The target was a bacterial tRNA adenosine deaminase-associated protein.

Target sequence: MTASGTAIESVDFALAAYREEGVWQVAELTPDHATDVETLSAALRRFPGDGGAVGLVAVDEDFFVVVRVAGARTRVMLSDVTAATEWELAAVVVEHLGLPPVDDDDEPEPAGDLELLSDLGVDAMDLAAILDDDELYPDEMLSEIARGLGFGDLFDDVVGLTSA

Starting minibinder sequence: MSRRLSFEEILRHARRHYPLLSERDRQVLASLVQRVYERHGEYPFDPDRPRPIDPEELARFLSNWRRQKLRRIMRRLRRAAQ

Predicted complex (target, then binder):
Amino acid sequence: MTASGTAIESVDFALAAYREEGVWQVAELTPDHATDVETLSAALRRFPGDGGAVGLVAVDEDFFVVVRVAGARTRVMLSDVTAATEWELAAVVVEHLGLPPVDDDDEPEPAGDLELLSDLGVDAMDLAAILDDDELYPDEMLSEIARGLGFGDLFDDVVGLTSA
Amino acid sequence: MSRRLSFEEILRHARRHYPLLSERDRQVLASLVQRVYERHGEYPFDPDRPRPIDPEELARFLSNWRRQKLRRIMRRLRRAAQ
Repeated sequence: MTASGTAIESVDFALAAYREEGVWQVAELTPDHATDVETLSAALRRFPGDGGAVGLVAVDEDFFVVVRVAGARTRVMLSDVTAATEWELAAVVVEHLGLPPVDDDDEPEPAGDLELLSDLGVDAMDLAAILDDDELYPDEMLSEIARGLGFGDLFDDVVGLTSA
Repeated sequence: MSRRLSFEEILRHARRHYPLLSERDRQVLASLVQRVYERHGEYPFDPDRPRPIDPEELARFLSNWRRQKLRRIMRRLRRAAQ
């Protein structure tokens, strides 16, 4: 039995985004799929689409994770490494990335492959600018990422963000 | 046993005493206060005699527990007090 720590009940949303014939689609994943990188990656590989699938997981207004699967490749980023001191999903991502355990004194900073969306139009500099905006909560950051990828309105509708 | 407040009780306190924060900020603050209580057994106020807490005092309380995710809320609380 794969025990989910406290993360399942705190998951704000878990989504799969994929592109068919140039058109983005978004599907909701169950929170069970957001328990670790391997489970999320397996769920993402079941979606059709050119260029693979992108998983977007937001937790408790605190952090988010992006996973991209394409063929045999899995690429992962974490919005805030210090989430690993509190959240099992973040700790699993830190371990997946091969990073040292996070200290309570560490500063918030993103980790992982910030180039994972570069070929889709959101490069590492775009991601860094979004992540550095301390007026945004995780869902708002992911909305900006989705807008850069070309499906921001679809994303906002699915997660329930009101347009500005 | 120590008195534990519900999320809704904490949120009502935030609505009453921090009118310059957005509702979303109040909800996030209430959640953080509850999590600090769950881990450390403390509220930033006497739960039987709630009063407004100066934003700097609240910021120091929350930062004593090294909550890195709180930076966003701390800045907003300090800004709302100015």

The structures and binding effects were computed, not measured, so they may be mistaken.

The first variant combined R24K and R35K in the binder's second helix with R72F in its fourth. R24 had lain against the target's Y137 and formed salt bridges with its D139 and E140. R35 had paired with target D60 and E86 beside W87, and R72 had hydrogen-bonded to the backbone of target L136. The variant came out behind in the prediction and was dropped. No reliable binding pose emerged. Lysine keeps arginine's charge but is shorter and offers fewer hydrogen bonds, while phenylalanine's side chain offers none, so any of the edits might have contributed.

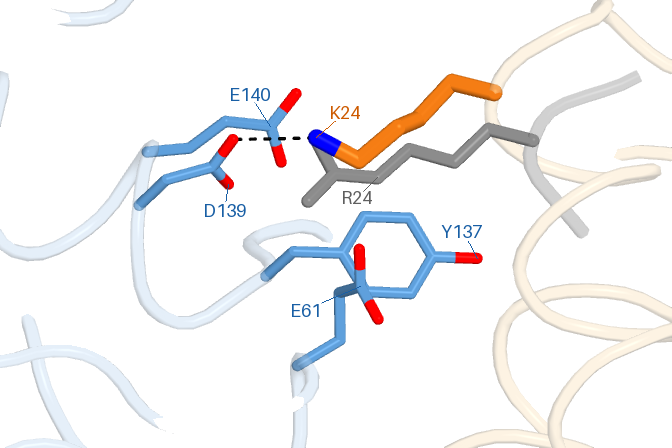
R24K is shown near target E61, Y137, D139 and E140, with the old side chain gray, the new one orange and the target's residues blue. The close-ups each come from a single predicted structure, whose polar contacts are dashed; the discussion ignores those that don't recur across predictions.

S63T altered a binder loop residue that had no lasting contact with the target. Predicted affinity was about the same, and the starting design remained the parent sequence. Threonine found no partner either, as might be expected of so similar a side chain. Elsewhere, binder R71 lost its salt bridge to target E107.

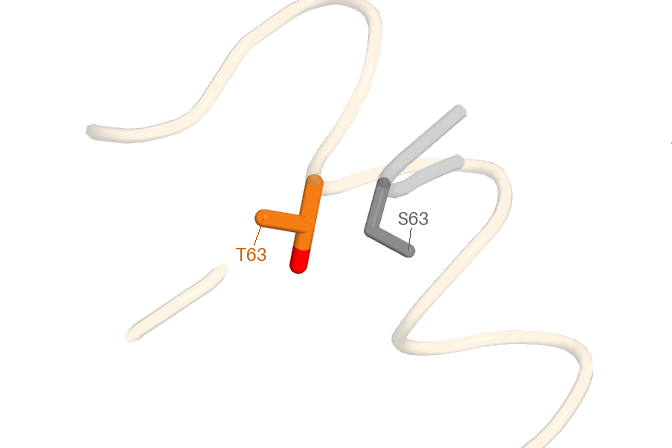
S63T is shown with no target residue near enough to draw.

R35L replaced the second-helix arginine that reached target D60, E86 and W87. Predicted affinity fell, and the edit was discarded. The model could not place the binder with confidence. Leucine could in principle rest against a tryptophan but cannot pair with carboxylates, which suggested that the charged tip of R35 mattered.

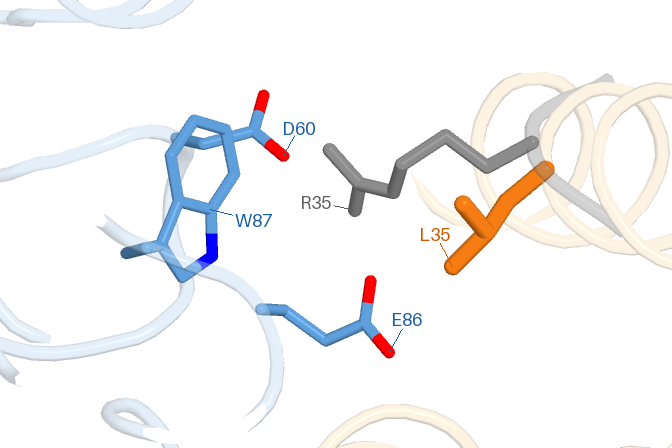
R35L is shown with target D60, E86 and W87.

V28T and R39Y, in the second helix, came together with R71K in the fourth. V28 had nestled against target E61 and Y137, R39 had formed a salt bridge with E86, and R71 had paired with E107 while resting on P108. The prediction put this variant behind the parent sequence, which was kept. Its pose was uncertain. Threonine brought a hydroxyl into a packing contact and tyrosine removed a positive charge, both plausible costs that could not be separated.

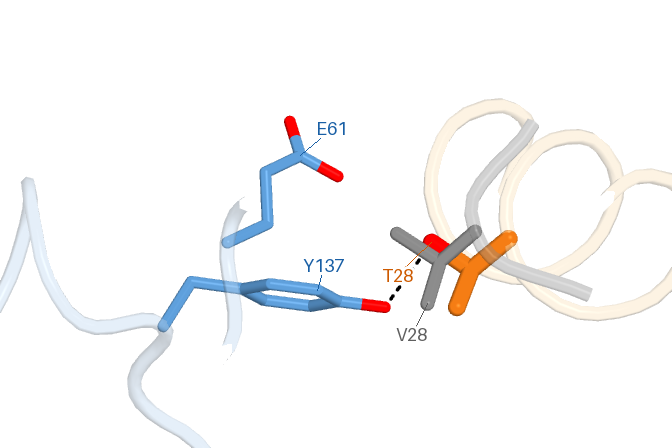
V28T is shown with target E61 and Y137.

Another variant joined R39Y to R71A and R72V, replacing the arginines that had engaged target E86, E107 and the L136 backbone, respectively. Predicted affinity dropped, and none of the edits was retained. There was no dependable pose to inspect. Removing so much positive charge from a binder facing an acidic surface was a likely cause.

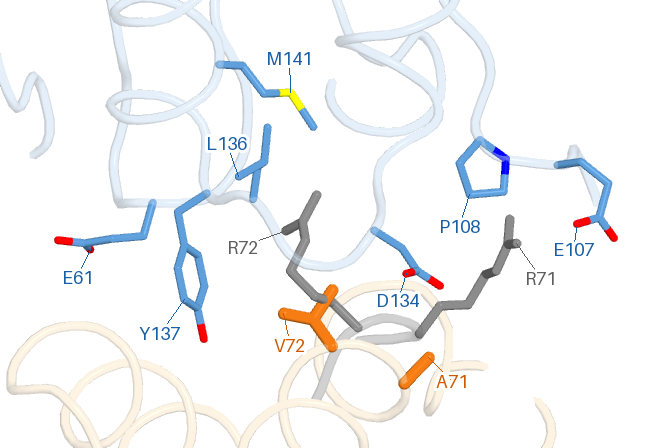
R72V and R71A are laid onto the earlier design's pose, near target residues including E107, P108, D134 and L136.

R71K was then made alone, at the fourth-helix position that touched target E107 and P108. It came out roughly level in the prediction and was not adopted. The lysine held no stable contact with the target, so those particular interactions seemed dispensable, at least while the positive charge remained.

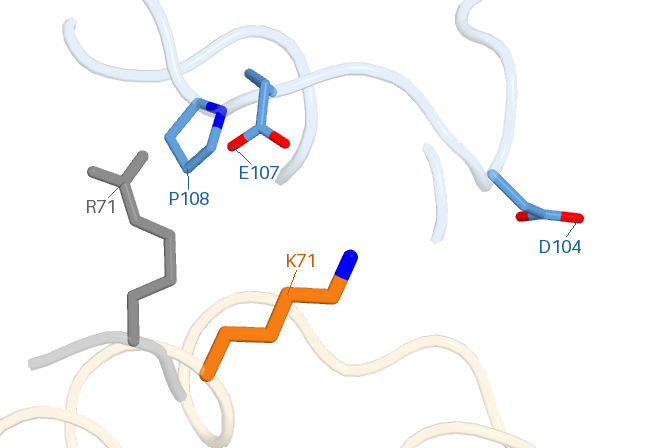
R71K is shown with target D104, E107 and P108.

R24M, R39H and R72E were tested together. The old arginines had contacted the target at Y137, D139 and E140 (R24), at E86 (R39) and at the L136 backbone (R72). Predicted affinity fell steeply, so the parent sequence stood. No convincing complex was modelled. Methionine and a mostly neutral histidine would be poor partners for acids, and glutamate might have been repelled by them, but no single edit could be blamed.

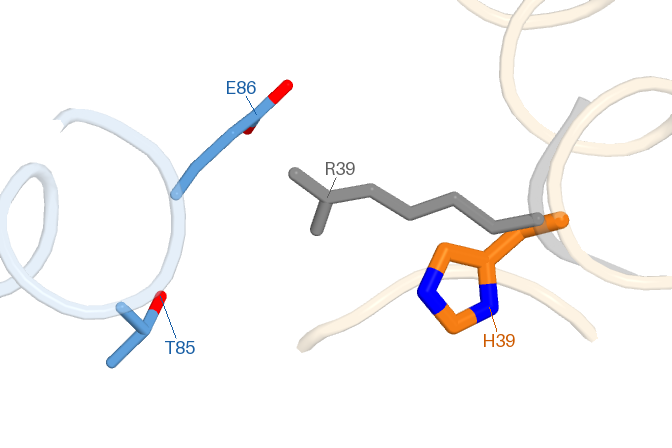
R39H is laid onto the earlier design's pose, beside target T85 and E86.

R24G removed the second-helix side chain that lay on target Y137 and paired with D139 and E140. This variant came out far behind in the prediction and was rejected. The binder no longer settled into a clear pose. Glycine supplies neither charge nor packing surface and can loosen a helix, so several losses probably coincided.

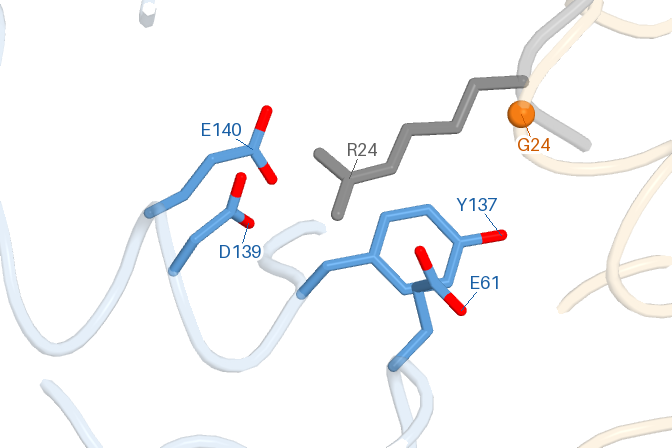
R24G is laid onto the earlier design's pose, with target E61, Y137, D139 and E140.

R71K, R72G and I73V changed neighbouring residues of the fourth helix. R71 had touched target E107 and P108, R72 had bonded to the L136 backbone, and I73 had only grazed Y137. Predicted affinity hardly moved, and the edits were left behind. K71 rested on P108, G72 just brushed D134, and V73 now packed against Y137. Binder R75 lost its packing on target D134, and binder R76 its hydrogen bond to the E135 backbone. Either the R72 side chain mattered little, or the new packing offset its loss.

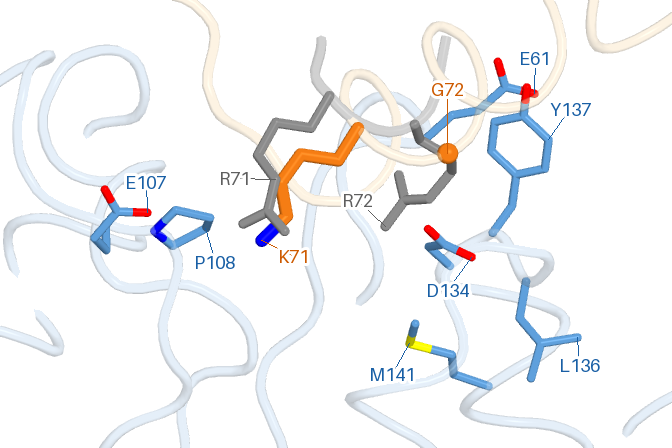
R72G and R71K are shown near target residues including E107, P108, D134 and L136.

R24H put an imidazole ring in place of the arginine that met target Y137, D139 and E140. The result was a large fall in predicted affinity, and the parent sequence kept its arginine. Again the pose could not be trusted. Histidine is shorter and usually uncharged. Since it fared as poorly as glycine, position 24 appeared to need reach and positive charge, beyond simply having a side chain.

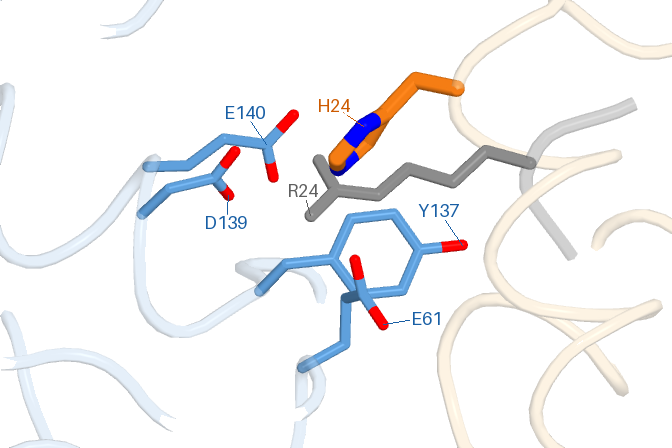
R24H is shown with target E61, Y137, D139 and E140.

R67Y changed a fourth-helix residue that had made only glancing contact with target E86. The prediction showed no real difference, and the edit was not kept. The tyrosine packed against target D62, E86 and W87, while binder R66 gained contacts with D104 and the backbone of binder Q68 bonded to D62. However, binder R35 and R71 lost their salt bridges to E86 and E107, and R76 stopped packing on Y137. The gains and losses apparently cancelled.

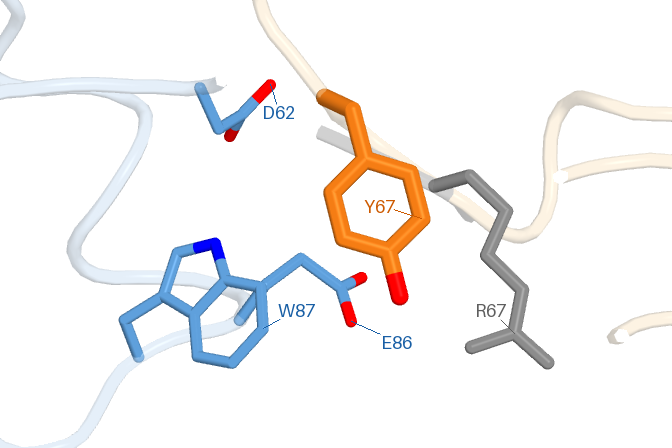
R67Y is shown with target D62, E86 and W87, the old binder laid onto the new pose.

D25S shortened a second-helix residue that had hydrogen-bonded to target Y137. Predicted affinity declined, and the aspartate stayed. The variant had no well-defined pose. Serine may have been too short, or too weak an acceptor, to hold the tyrosine. Even against this acidic target, removing a negative charge did not necessarily help.

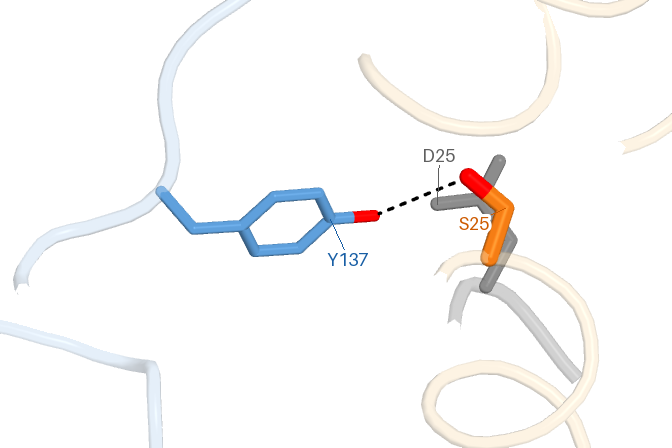
D25S is shown beside target Y137.

R71Y placed an aromatic ring where the fourth-helix arginine had met target E107 and P108. It came out behind the parent sequence in the prediction and was set aside. Its placement on the target was unresolved. Because lysine had been tolerated here without a salt bridge, the likelier problem was the loss of general positive charge or the bulk of the ring.

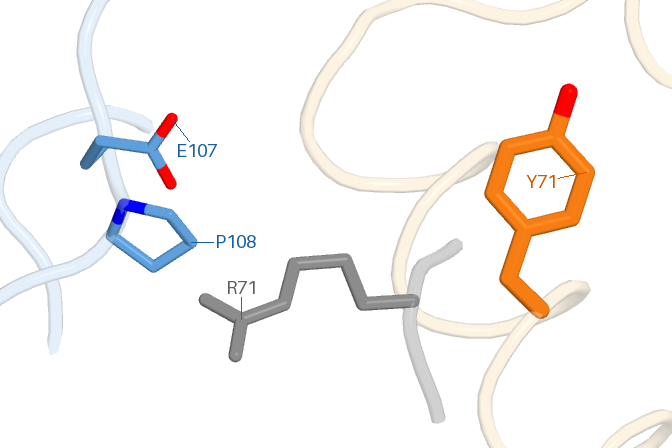
R71Y is shown with target E107 and P108.

R66G removed a side chain near the start of the fourth helix that had no persistent target contact. Predicted affinity went down, leaving the parent sequence unchanged. No credible pose was found, and the old contacts did not explain the loss. Glycine may have made this end of the helix too flexible.

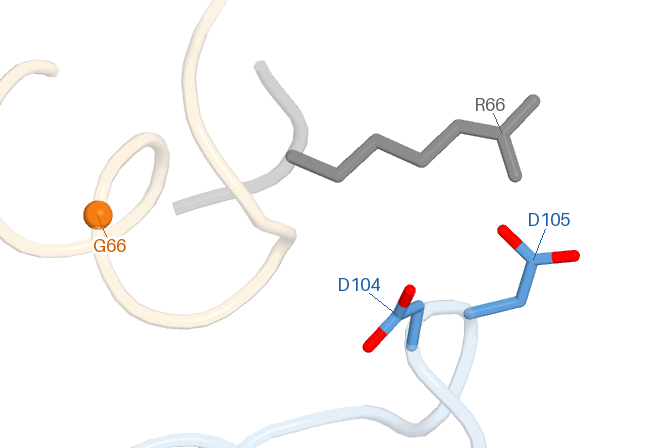
R66G is laid onto the earlier design's pose, near target D104 and D105.

R49K, in a binder loop, was combined with W65R and Q68K in the fourth helix. Neither R49 nor W65 had held on to the target, and Q68 had packed against its P108. Predicted affinity rose sharply, and this variant became the parent sequence.

The pose shifted. R65 formed salt bridges with target D62, D80 and E86, hydrogen-bonded to T82, and packed against T82 and A83, while its backbone bonded to that of D104. K68 still lay on P108, and K49 stayed out of contact. Binder R24, S63 and N64 gained contacts with target E61, D104 and D105, respectively, whereas binder K69 let go of D60, and R71 of E107 and P108. An arginine suits such a cluster of carboxylates far better than tryptophan, making W65R the likeliest contributor, although no variant isolated it.

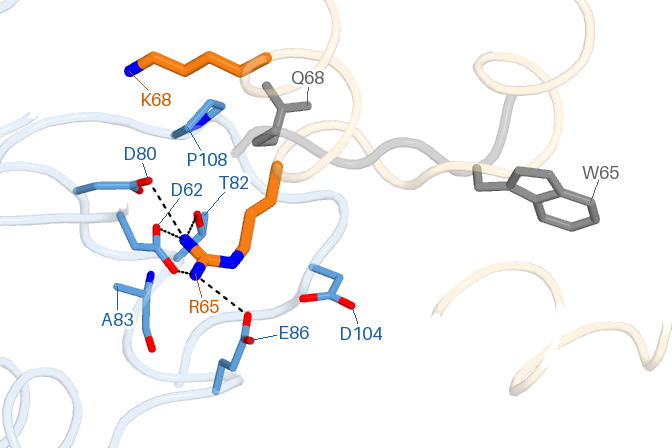
W65R and Q68K are shown with target D62, D80, T82, A83, E86, D104 and P108, the old binder laid onto the new pose.

R66D reversed the charge of a fourth-helix residue that, in the new parent sequence, formed salt bridges with target E86 and D104. The variant came out far ahead in the prediction and was carried forward. D66 itself had no regular target contact, but binder K69 gained a salt bridge to E86 and R72 packed against L136. Removing the arginine may have freed E86 for K69. Aspartate also tends to stabilize the first turn of a helix, which could explain why it helped where glycine had hurt, though the two were tested in different parent sequences.

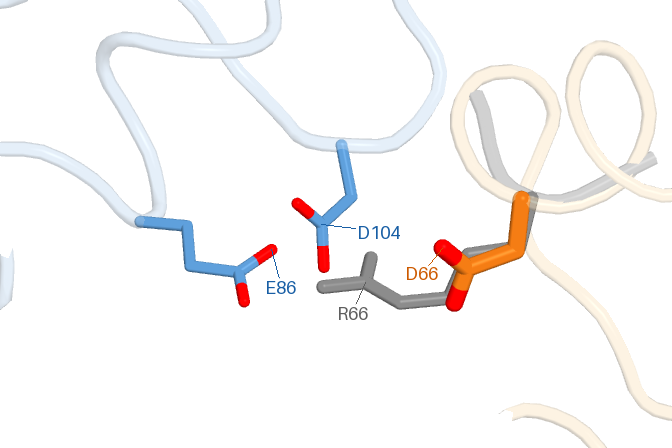
R66D is shown with target E86 and D104.

The best design carried R49K, W65R, R66D and Q68K. It came out far ahead of the starting design in predicted affinity, with a confidently modelled interface.

Final sequence: MSRRLSFEEILRHARRHYPLLSERDRQVLASLVQRVYERHGEYPFDPDKPRPIDPEELARFLSNRDRKKLRRIMRRLRRAAQ

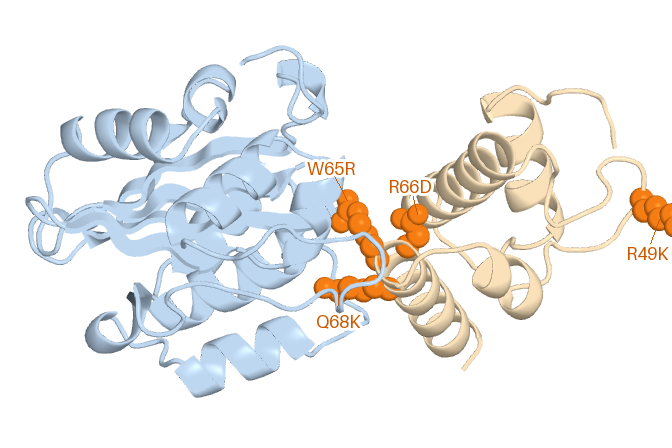
The whole final complex is shown with the target pale blue, the binder pale orange and the side chains that differ from the start as orange spheres.

Overall, the predictions favored long, positively charged side chains placed at the target's acidic clusters. In the binder's second helix, they favored arginine at 24, lying on target Y137 and pairing with E61, D139 and E140; aspartate at 25, hydrogen-bonding to Y137; and arginine at 35, pairing with E86. Binder V28 also packed on Y137 and R39 paired with D104, though neither was edited alone.

In the fourth helix, the favored design set arginine at 65 among target D62, D80 and E86, with K69 also reaching D62 and E86, and K68 resting on P108. Binder S63 and N64 held target D104 and D105, while R71, R72, R75, R76 and R79 lined the target's stretch from D134 to E140.

The predictions argued against glycine or histidine at binder position 24, serine at 25, leucine at 35, glycine at 66, tyrosine at 71, and removing several interface arginines at once. Yet they did not favor positive charge everywhere: in the shifted pose, position 66 did better as an aspartate without a target partner than as an arginine with salt bridges.